How does a small protein hold on to a surface that is mostly loops and carries several negative charges? This site on a bacterial GAF domain-containing protein mixes aspartates, a glutamate and an arginine with a modest nonpolar patch of isoleucine, proline and alanine. Covering nonpolar atoms usually pays, but a polar group that loses its water needs a new partner.

Target sequence: MTTLPANDDAVVKLRQVYASDGVRAAVVFLNSTTVHRFTSLYRFDGGTLRNITFYDRQNPHAEKCDDIPVEASYCVFVRDLHSAFLVSDAPEDDRVEGHANRATVKRYCGVPLRDRDGKMFGSICHFDLSPGPISDRDVELLEHMASLLRPTF

Starting minibinder, 82 residues: GLTPDDQFILRLLDGLEDYLDQFAEAIRSGEASDEEIEDVRSAAETYANYIYKQRGKVAPSVRARAEALFARFDALDAEYNQ

Modelled complex:
């Protein structure tokens, strides 16, 4: 149990923003806590990755992206491993060899979203076009968001 | 030979073909609900649209297979809507 405590300032703020302003505002807040350019929330719908909301700090008015095959995103690894998936340098990571995004999405951290029955229904992630470190805090805040979303889905 | 991009798109084409098989079965069996049919149709369409956007990055043989499966989708979609 190495997660952030419930009284951590960012955890408290995340809960408040989600409760008062909803899921997109919470995703925007999560993006403010990381150095990653993008934060995105997805539902798994069979083989399709359906975007619930999307935030690009360099183009913040874009609220959604296209639905795509799950294999076209590193979220396929979250789905198949049933666990967090982290890539700090995609060109140097053999696990993503041959993936369409390997040359463009160079940094990624994603965690599964589970409903109240424990069934995985989606993923939430940060990603970037440049390699770099992924902090434990980035992952822990994504996991707190996943916990907040559990009663909703 | 085939590039990593070709190999990835071939895997997606396998997925598209599987969804087209499911779509065909759903519309012809009489056992699937309208929602079940629309789910597999939507998945096939998502795969087809994504693969189409990648058409300039793949070898001619891969593109030809894609075009054949796109035509199959169009035929099944027309069958469903008649």
């Amino acid at each position: 149990m190495t997660t952030l405590p419930a009284n951590d300032d960012a955890v408290v703020k995340l809960r408040q923003v989600y409760a008062s302003d909803g899921v997109r505002a919470a995703v925007v807040f999560l993006n403010s806590t990381t150095v990653h350019r993008f934060t995105s929330l997805y539902r798994f719908d069979g083989g399709t990755l359906r975007n619930i909301t999307f935030y690009d700090r360099q183009n913040p008015h874009a609220e959604k992206c296209d639905d795509i095959p799950v294999e076209a995103s590193y979220c396929v690894f979250v789905r198949d491993l049933h666990s967090a998936f982290l890539v700090s340098d995609a060109p140097e990571d053999d696990r993503v060899e041959g993936h369409a995004n390997r040359a463009t999405v160079k940094r990624y951290c994603g965690v599964p979203l589970r409903d109240r029955d424990g069934k995985m229904f989606g993923s939430i992630c940060h990603f970037d076009l440049s390699p770099g470190p992924i902090s434990d805090r980035d992952v822990e805040l994504l996991e707190h968001m996943a916990s907040l979303l559990r009663p909703t889905f | 030979g085939l590039t990593p991009d070709d190999q990835f798109i071939l895997r997606l084409l396998d997925g598209l073909e599987d969804y087209l098989d499911q779509f065909a079965e759903a519309i012809r069996s009489g056992e699937a609900s309208d929602e079940e049919i629309e789910d597999v149709r939507s998945a096939a369409e998502t795969y087809a649209n994504y693969i189409y956007k990648q058409r300039g990055k793949v070898a001619p043989s891969v593109r030809a297979r894609a075009e054949a499966l796109f035509a199959r989708f169009d035929a099944l979609d027309a069958e469903y809507n008649q």

All structures and effects on binding here are a computer model's reasonable guesses, not measurements.

In the starting design, the binder's first helix meets the target through Phe8, Leu12 and Tyr19, and its second through Ser42, Thr46, Tyr47, Tyr50 and Lys53. Every mutation is in the binder, and each variant is made from, and compared with, the best design so far.

## Variant 1: position 47

Problem: If tyrosine 47 is mutated to valine, does the binder lose grip?

Solution: Yes, its predicted grip loosens greatly. Tyr47, on the second helix, lies against the target's Pro69 and hydrogen-bonds to its Glu71. With valine, no reliable bound arrangement emerges, probably because this short side chain supplies neither the ring nor the hydroxyl. The starting design stays.

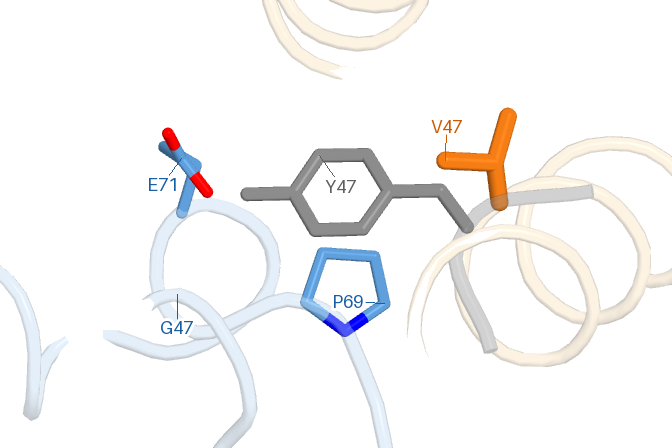
Tyrosine 47 to valine beside target Gly47, Pro69 and Glu71, with the old side chain gray, the new one orange and target residues blue. Only one of the repeated predictions is pictured each time, with dashes for its possible hydrogen bonds; a bond that most other predictions lack is treated as absent in the text.

## Variant 2: positions 4, 19 and 22

Problem: Briefly, what do proline 4 to asparagine, tyrosine 19 to phenylalanine and glutamine 22 to glutamate do to binding?

Solution: They have no clear predicted effect and are not kept. All lie on the first helix. Asn4 only grazes target Gly98, and position 22 makes no lasting contact either way. Phe19 lacks the hydroxyl that bonds to the backbone of target Gly47, while binder Thr46 gains contact with target Asp67. That hydrogen bond appears dispensable, unless the other changes compensate.

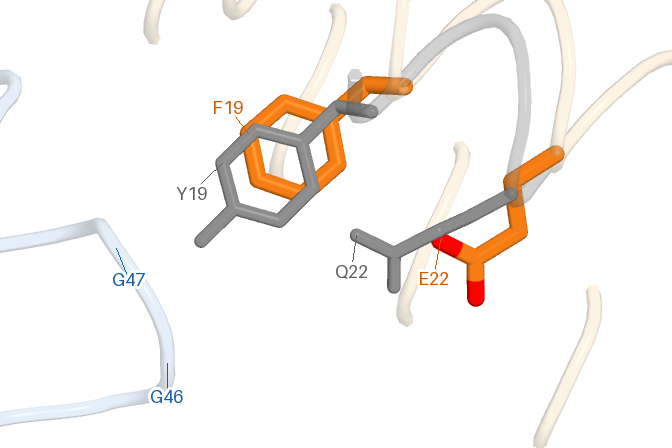
Tyrosine 19 to phenylalanine and glutamine 22 to glutamate, with target Gly46 and Gly47.

## Variant 3: positions 12, 19 and 47

Problem: Does the variant with leucine 12 to valine, tyrosine 19 to serine and tyrosine 47 to glutamine bind more tightly or more loosely?

Solution: Far more loosely, the model predicts, and it cannot place the binder with confidence. Leu12 and Tyr47 originally meet target Pro69 and Glu71, and Tyr19 bonds to target Gly47. Losing the Tyr47 ring may be enough, given variant 1, but the three effects cannot be separated.

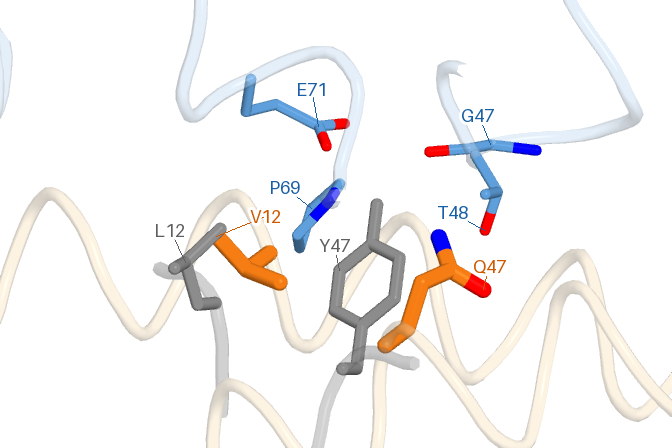
Tyrosine 47 to glutamine and leucine 12 to valine, with target Gly47, Thr48, Pro69 and Glu71.

## Variant 4: position 42

Problem: Is serine 42 to asparagine favourable or unfavourable for binding?

Solution: Neither; it looks neutral in the prediction, and serine stays. This second-helix position gives up its hydrogen bond to target Arg50, while binder Thr46 picks up target Asp67. The bond may be worth little because water can replace it.

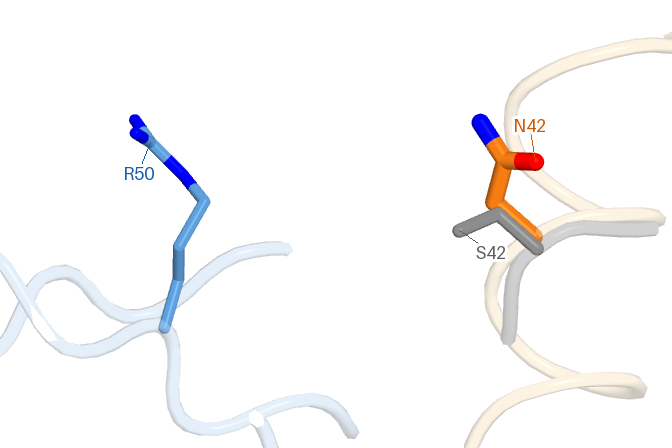
Serine 42 to asparagine, with target Arg50.

## Variant 5: position 53

Problem: Would mutating lysine 53 to glycine loosen the binder's hold?

Solution: No, the modelled hold stays about the same. Glycine removes the salt bridge from the second helix to target Asp66 and offers nothing in its place, which suggests that this charge pair adds little. With no gain, lysine remains.

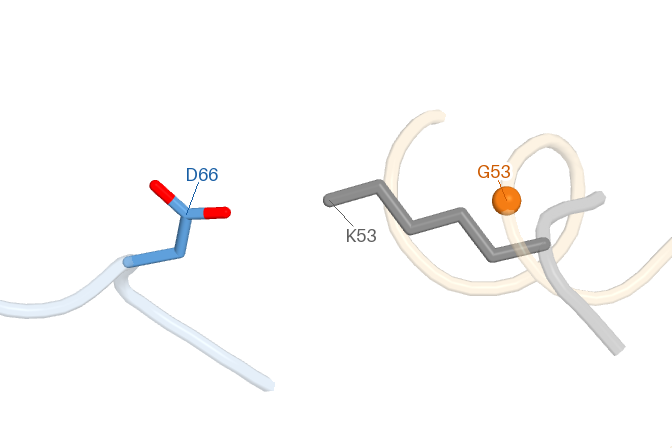
Lysine 53 to glycine, with target Asp66.

## Variant 6: position 12

Problem: In short, how does leucine 12 to aspartate affect binding?

Solution: It severely impairs predicted binding. Leu12 reaches from the first helix to target Pro69 and Glu71, whereas the variant has no dependable position on the target. Aspartate plausibly both removes nonpolar cover from the proline and repels the glutamate.

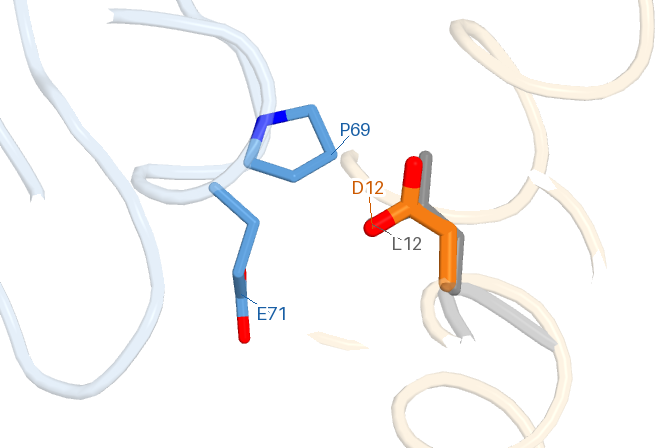
Leucine 12 to aspartate, with target Pro69 and Glu71.

## Variant 7: position 8

Problem: Does phenylalanine 8 to tyrosine make binding tighter or looser than in the best design so far?

Solution: Much looser, by prediction. Phe8, on the first helix, sits against target Glu71, Ala72 and Ala100, and with tyrosine the complex becomes uncertain. Only a hydroxyl is added, so this spot may lack room for it, or a partner to bond with it.

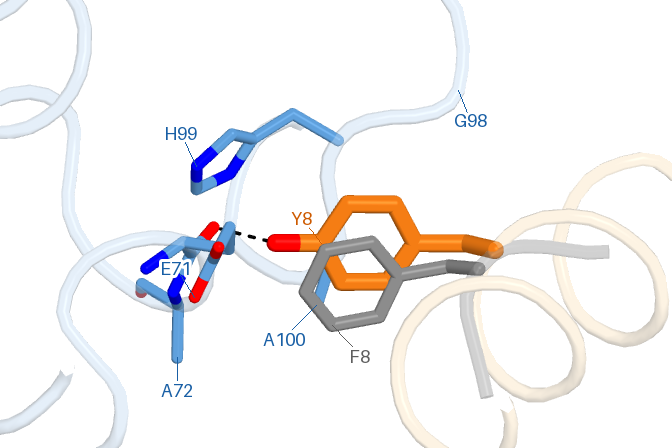
Phenylalanine 8 to tyrosine, with target Glu71, Ala72, Gly98, His99 and Ala100.

## Variant 8: position 50

Problem: Does tyrosine 50 to isoleucine count as favourable or unfavourable?

Solution: Strongly unfavourable for computed binding, with no trustworthy placement of the binder. Tyr50, on the second helix, covers the target's nonpolar Ile68, Pro69 and Ala72. Isoleucine is nonpolar too, but its short, branched shape probably cannot span this patch.

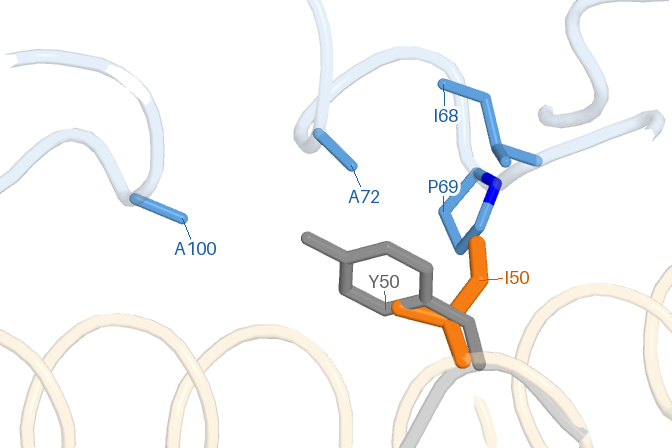
Tyrosine 50 to isoleucine, with target Ile68, Pro69, Ala72 and Ala100.

## Variant 9: position 12

Problem: With leucine 12 to phenylalanine, would the binder lose grip?

Solution: Yes, its grip is expected to loosen sharply. Leucine's fit against target Pro69 and Glu71 gives way to an unreliable complex. Since phenylalanine is also nonpolar, its bulk or rigidity is the likely difficulty.

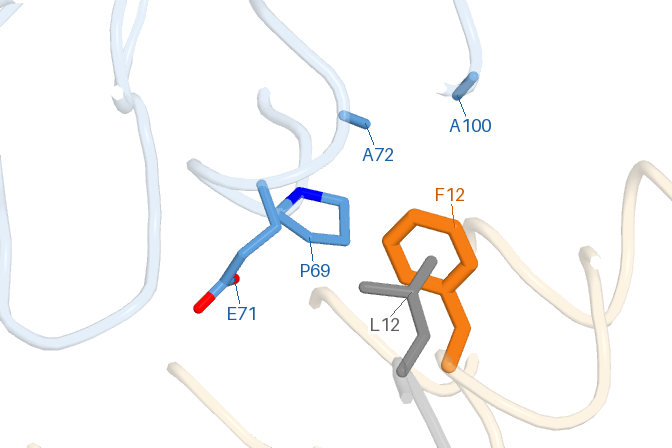
Leucine 12 to phenylalanine, with target Pro69, Glu71, Ala72 and Ala100.

## Variant 10: position 50

Problem: Briefly, what does tyrosine 50 to methionine mean for binding?

Solution: It greatly impairs modelled binding, leaving the binder's position in doubt. Flexible methionine does no better than branched isoleucine, which suggests that target Ile68, Pro69 and Ala72 call for a broad, flat ring. The starting design is still the best so far.

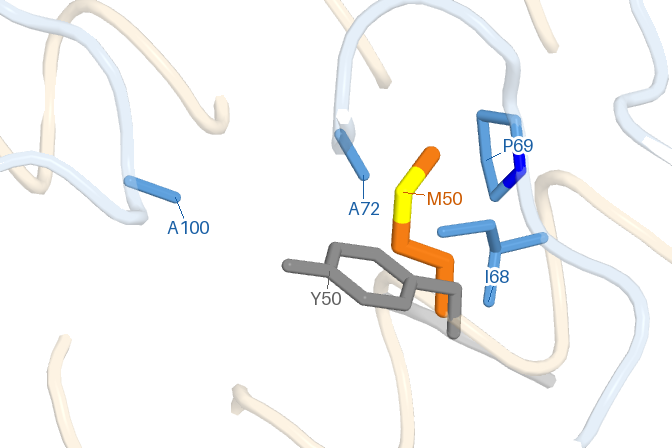
Tyrosine 50 to methionine, with target Ile68, Pro69, Ala72 and Ala100.

## Variant 11: position 5

Problem: Does the aspartate 5 to phenylalanine variant bind more tightly or more loosely?

Solution: More tightly in the prediction, and it becomes the best design so far. Asp5, early in the first helix, has no consistent partner, whereas Phe5 rests on target Ala100. Covering that alanine's methyl group may explain the gain, as may shedding a negative charge near an acidic site. Elsewhere, binder Tyr47 gains packing against target Glu71, while binder Leu12 and Thr46 lose touch with target Pro69 and Thr48, respectively.

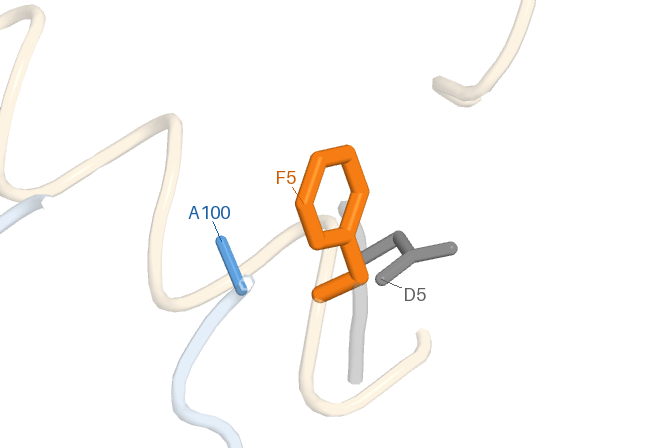
Aspartate 5 to phenylalanine, with target Ala100.

## Variant 12: positions 8, 19 and 50

Problem: Are phenylalanine 8 to histidine, tyrosine 19 to asparagine and tyrosine 50 to arginine together favourable or unfavourable?

Solution: Very unfavourable for predicted binding, and no convincing complex forms. More polar side chains replace Phe8 against target Glu71 and Ala100, Tyr19 at target Gly47, and Tyr50 on the nonpolar patch. The result agrees with the earlier sensitivity of position 50, although no single mutation can take the blame.

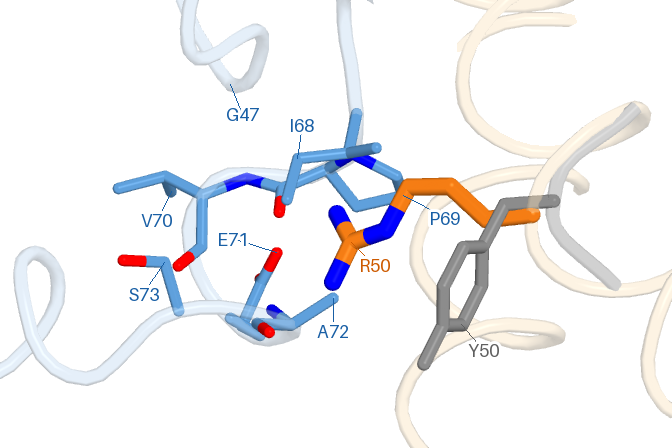
Tyrosine 50 to arginine, with target Gly47 and the stretch from Ile68 to Ser73.

## Variant 13: position 46

Problem: If threonine 46 is mutated to serine, does the binder's grip slacken?

Solution: Yes, the computed grip is far weaker. Thr46, on the second helix, presses against target Ile68, but serine only brushes target Thr48 and Pro69. Neighbouring binder Tyr47 also loses its hydrogen bond to the backbone of target Gly47 and its packing against that glycine and Glu71. Threonine's extra methyl group thus seems to help seat this part of the helix.

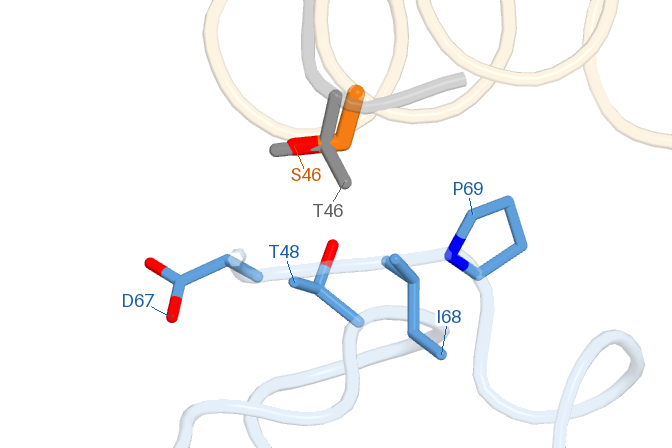
Threonine 46 to serine, with target Thr48, Asp67, Ile68 and Pro69.

## Variant 14: position 64

Problem: In brief, how does alanine 64 to glutamate change binding?

Solution: It has essentially no predicted effect and is not adopted here. Position 64 lies on the third helix, where neither side chain keeps contact with the target.

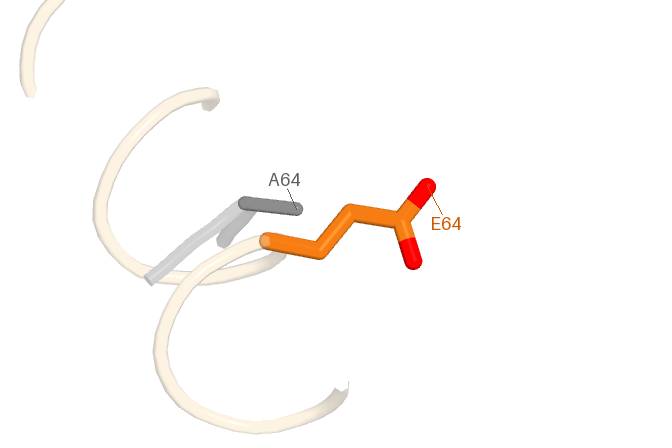
Alanine 64 to glutamate, with no target residue near enough to draw.

## Variant 15: positions 43, 54 and 64

Problem: With alanine 43 to histidine, glutamine 54 to glutamate and alanine 64 to glutamate, is binding tighter or looser?

Solution: Far tighter, as modelled, and all three mutations are carried forward. On the second helix, Ala43 scarcely reaches target Thr48, whereas His43 hydrogen-bonds to it and lies against target Asp45. Positions 54 and 64 have no steady partner before or after. Binder Leu12 regains target Pro69 and binder Ser42 bonds to target Arg50, although binder Tyr47 loses its packing on target Glu71 and binder Asp39 nears the like-charged target Asp45.

Histidine, whose ring can both pack and hydrogen-bond, is a plausible contributor, and the mutation at 64 is neutral alone. Still, no variant separates His43 from Glu54, so the gain belongs to the set.

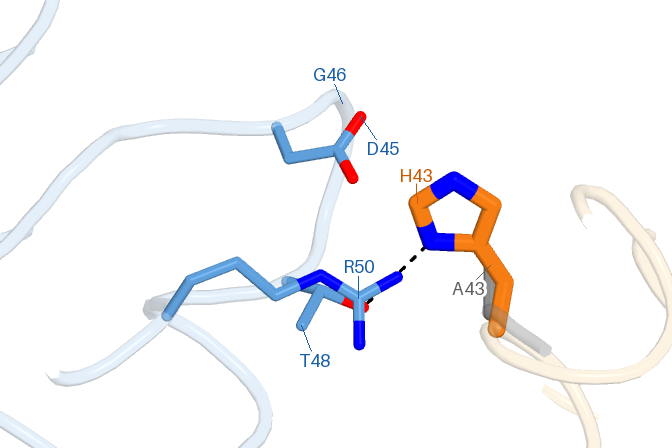
Alanine 43 to histidine, with target Asp45, Gly46, Thr48 and Arg50.

## Variant 16: positions 5, 39 and 46

Problem: Is the combination of phenylalanine 5 to methionine, aspartate 39 to tryptophan and threonine 46 to histidine favourable or unfavourable?

Solution: Highly unfavourable in the prediction, with no credible bound structure. It removes the like charge beside target Asp45, but also takes the ring off target Ala100 and puts a bulky residue where Thr46 fits against target Thr48, Asp67 and Ile68. Crowding there is one possible cause, though the individual effects are unknown.

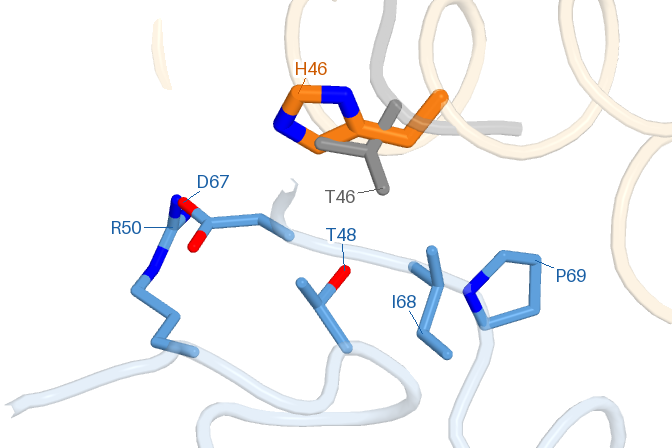
Threonine 46 to histidine, with target Thr48, Arg50, Asp67, Ile68 and Pro69.

## Variant 17: position 12

Problem: Would the leucine 12 to lysine variant lose grip on the target?

Solution: Yes, a large loss is predicted, and the binder has no well-defined placement. Leucine contacts target Pro69 and Glu71. Lysine could in principle pair with that glutamate, yet it fares poorly, as aspartate and phenylalanine do. The position seems to need both leucine's shape and its nonpolar character.

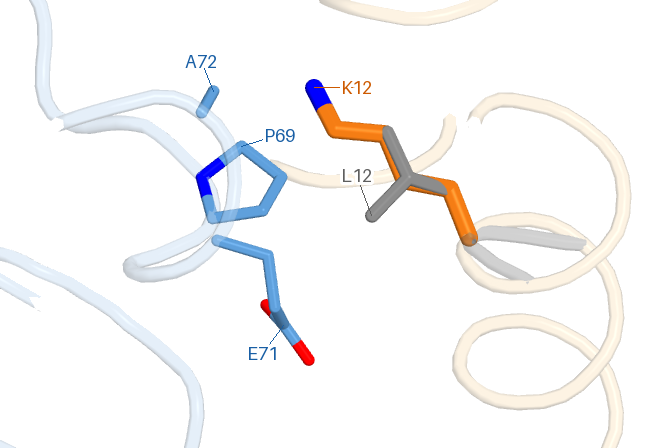
Leucine 12 to lysine, with target Pro69, Glu71 and Ala72.

## Variant 18: position 8

Problem: Briefly, what does phenylalanine 8 to alanine do to binding?

Solution: It improves predicted binding and is kept. Ala8 still touches target Ala100 but gives up Glu71 and Ala72, while binder Arg11 gains a hydrogen bond to the backbone of target Gly98. A smaller side chain may let the first helix settle against this loop. Tight space would also fit the poor result with tyrosine.

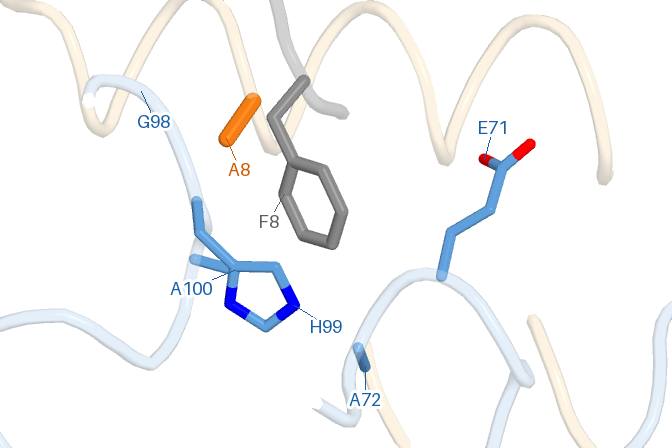
Phenylalanine 8 to alanine, with target Glu71, Ala72, Gly98, His99 and Ala100.

## The resulting design

Variant 18 is the best overall and is predicted to bind far better than the start. It carries aspartate 5 to phenylalanine, phenylalanine 8 to alanine, alanine 43 to histidine, glutamine 54 to glutamate and alanine 64 to glutamate, and its interface is modelled with confidence.

Final sequence: GLTPFDQAILRLLDGLEDYLDQFAEAIRSGEASDEEIEDVRSHAETYANYIYKERGKVAPSVRERAEALFARFDALDAEYNQ

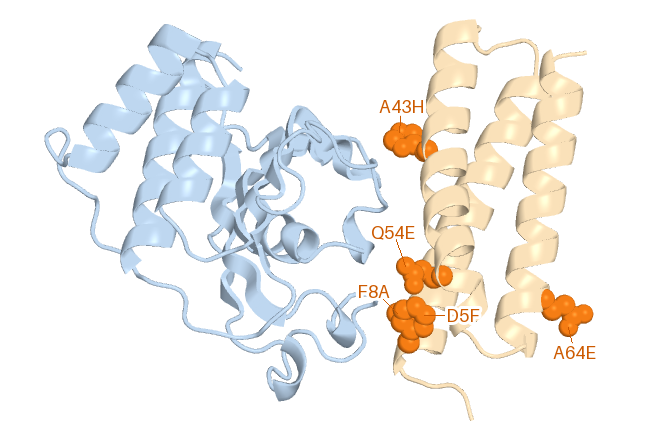
The whole final complex, with the target pale blue, the binder pale orange and the side chains that differ from the start as orange spheres.

## What does this target want from a binder?

The predictions favour a closely fitted core around target Ile68 and Pro69. The binder supplies it with leucine at 12, threonine at 46 and tyrosines at 47 and 50, and its Tyr47 also bonds to the backbone of target Gly47.

Around that core, they favour phenylalanine at 5 and a small alanine at 8, both against target Ala100, with binder Arg11 reaching the backbone of target Gly98. Histidine at 43, meeting target Asp45 and Thr48, is favoured in company with the glutamates at 54 and 64. The polar contacts of binder Tyr19, Ser42 and Lys53 each appear to matter less.

The changes to avoid, by these predictions, are a charge or a bulky ring at 12, tyrosine at 8, trimming threonine 46 to serine, and loss of the ring at 47 or 50. Nonpolar character alone does not seem to be enough in this core, where the shape of each side chain must fit as well.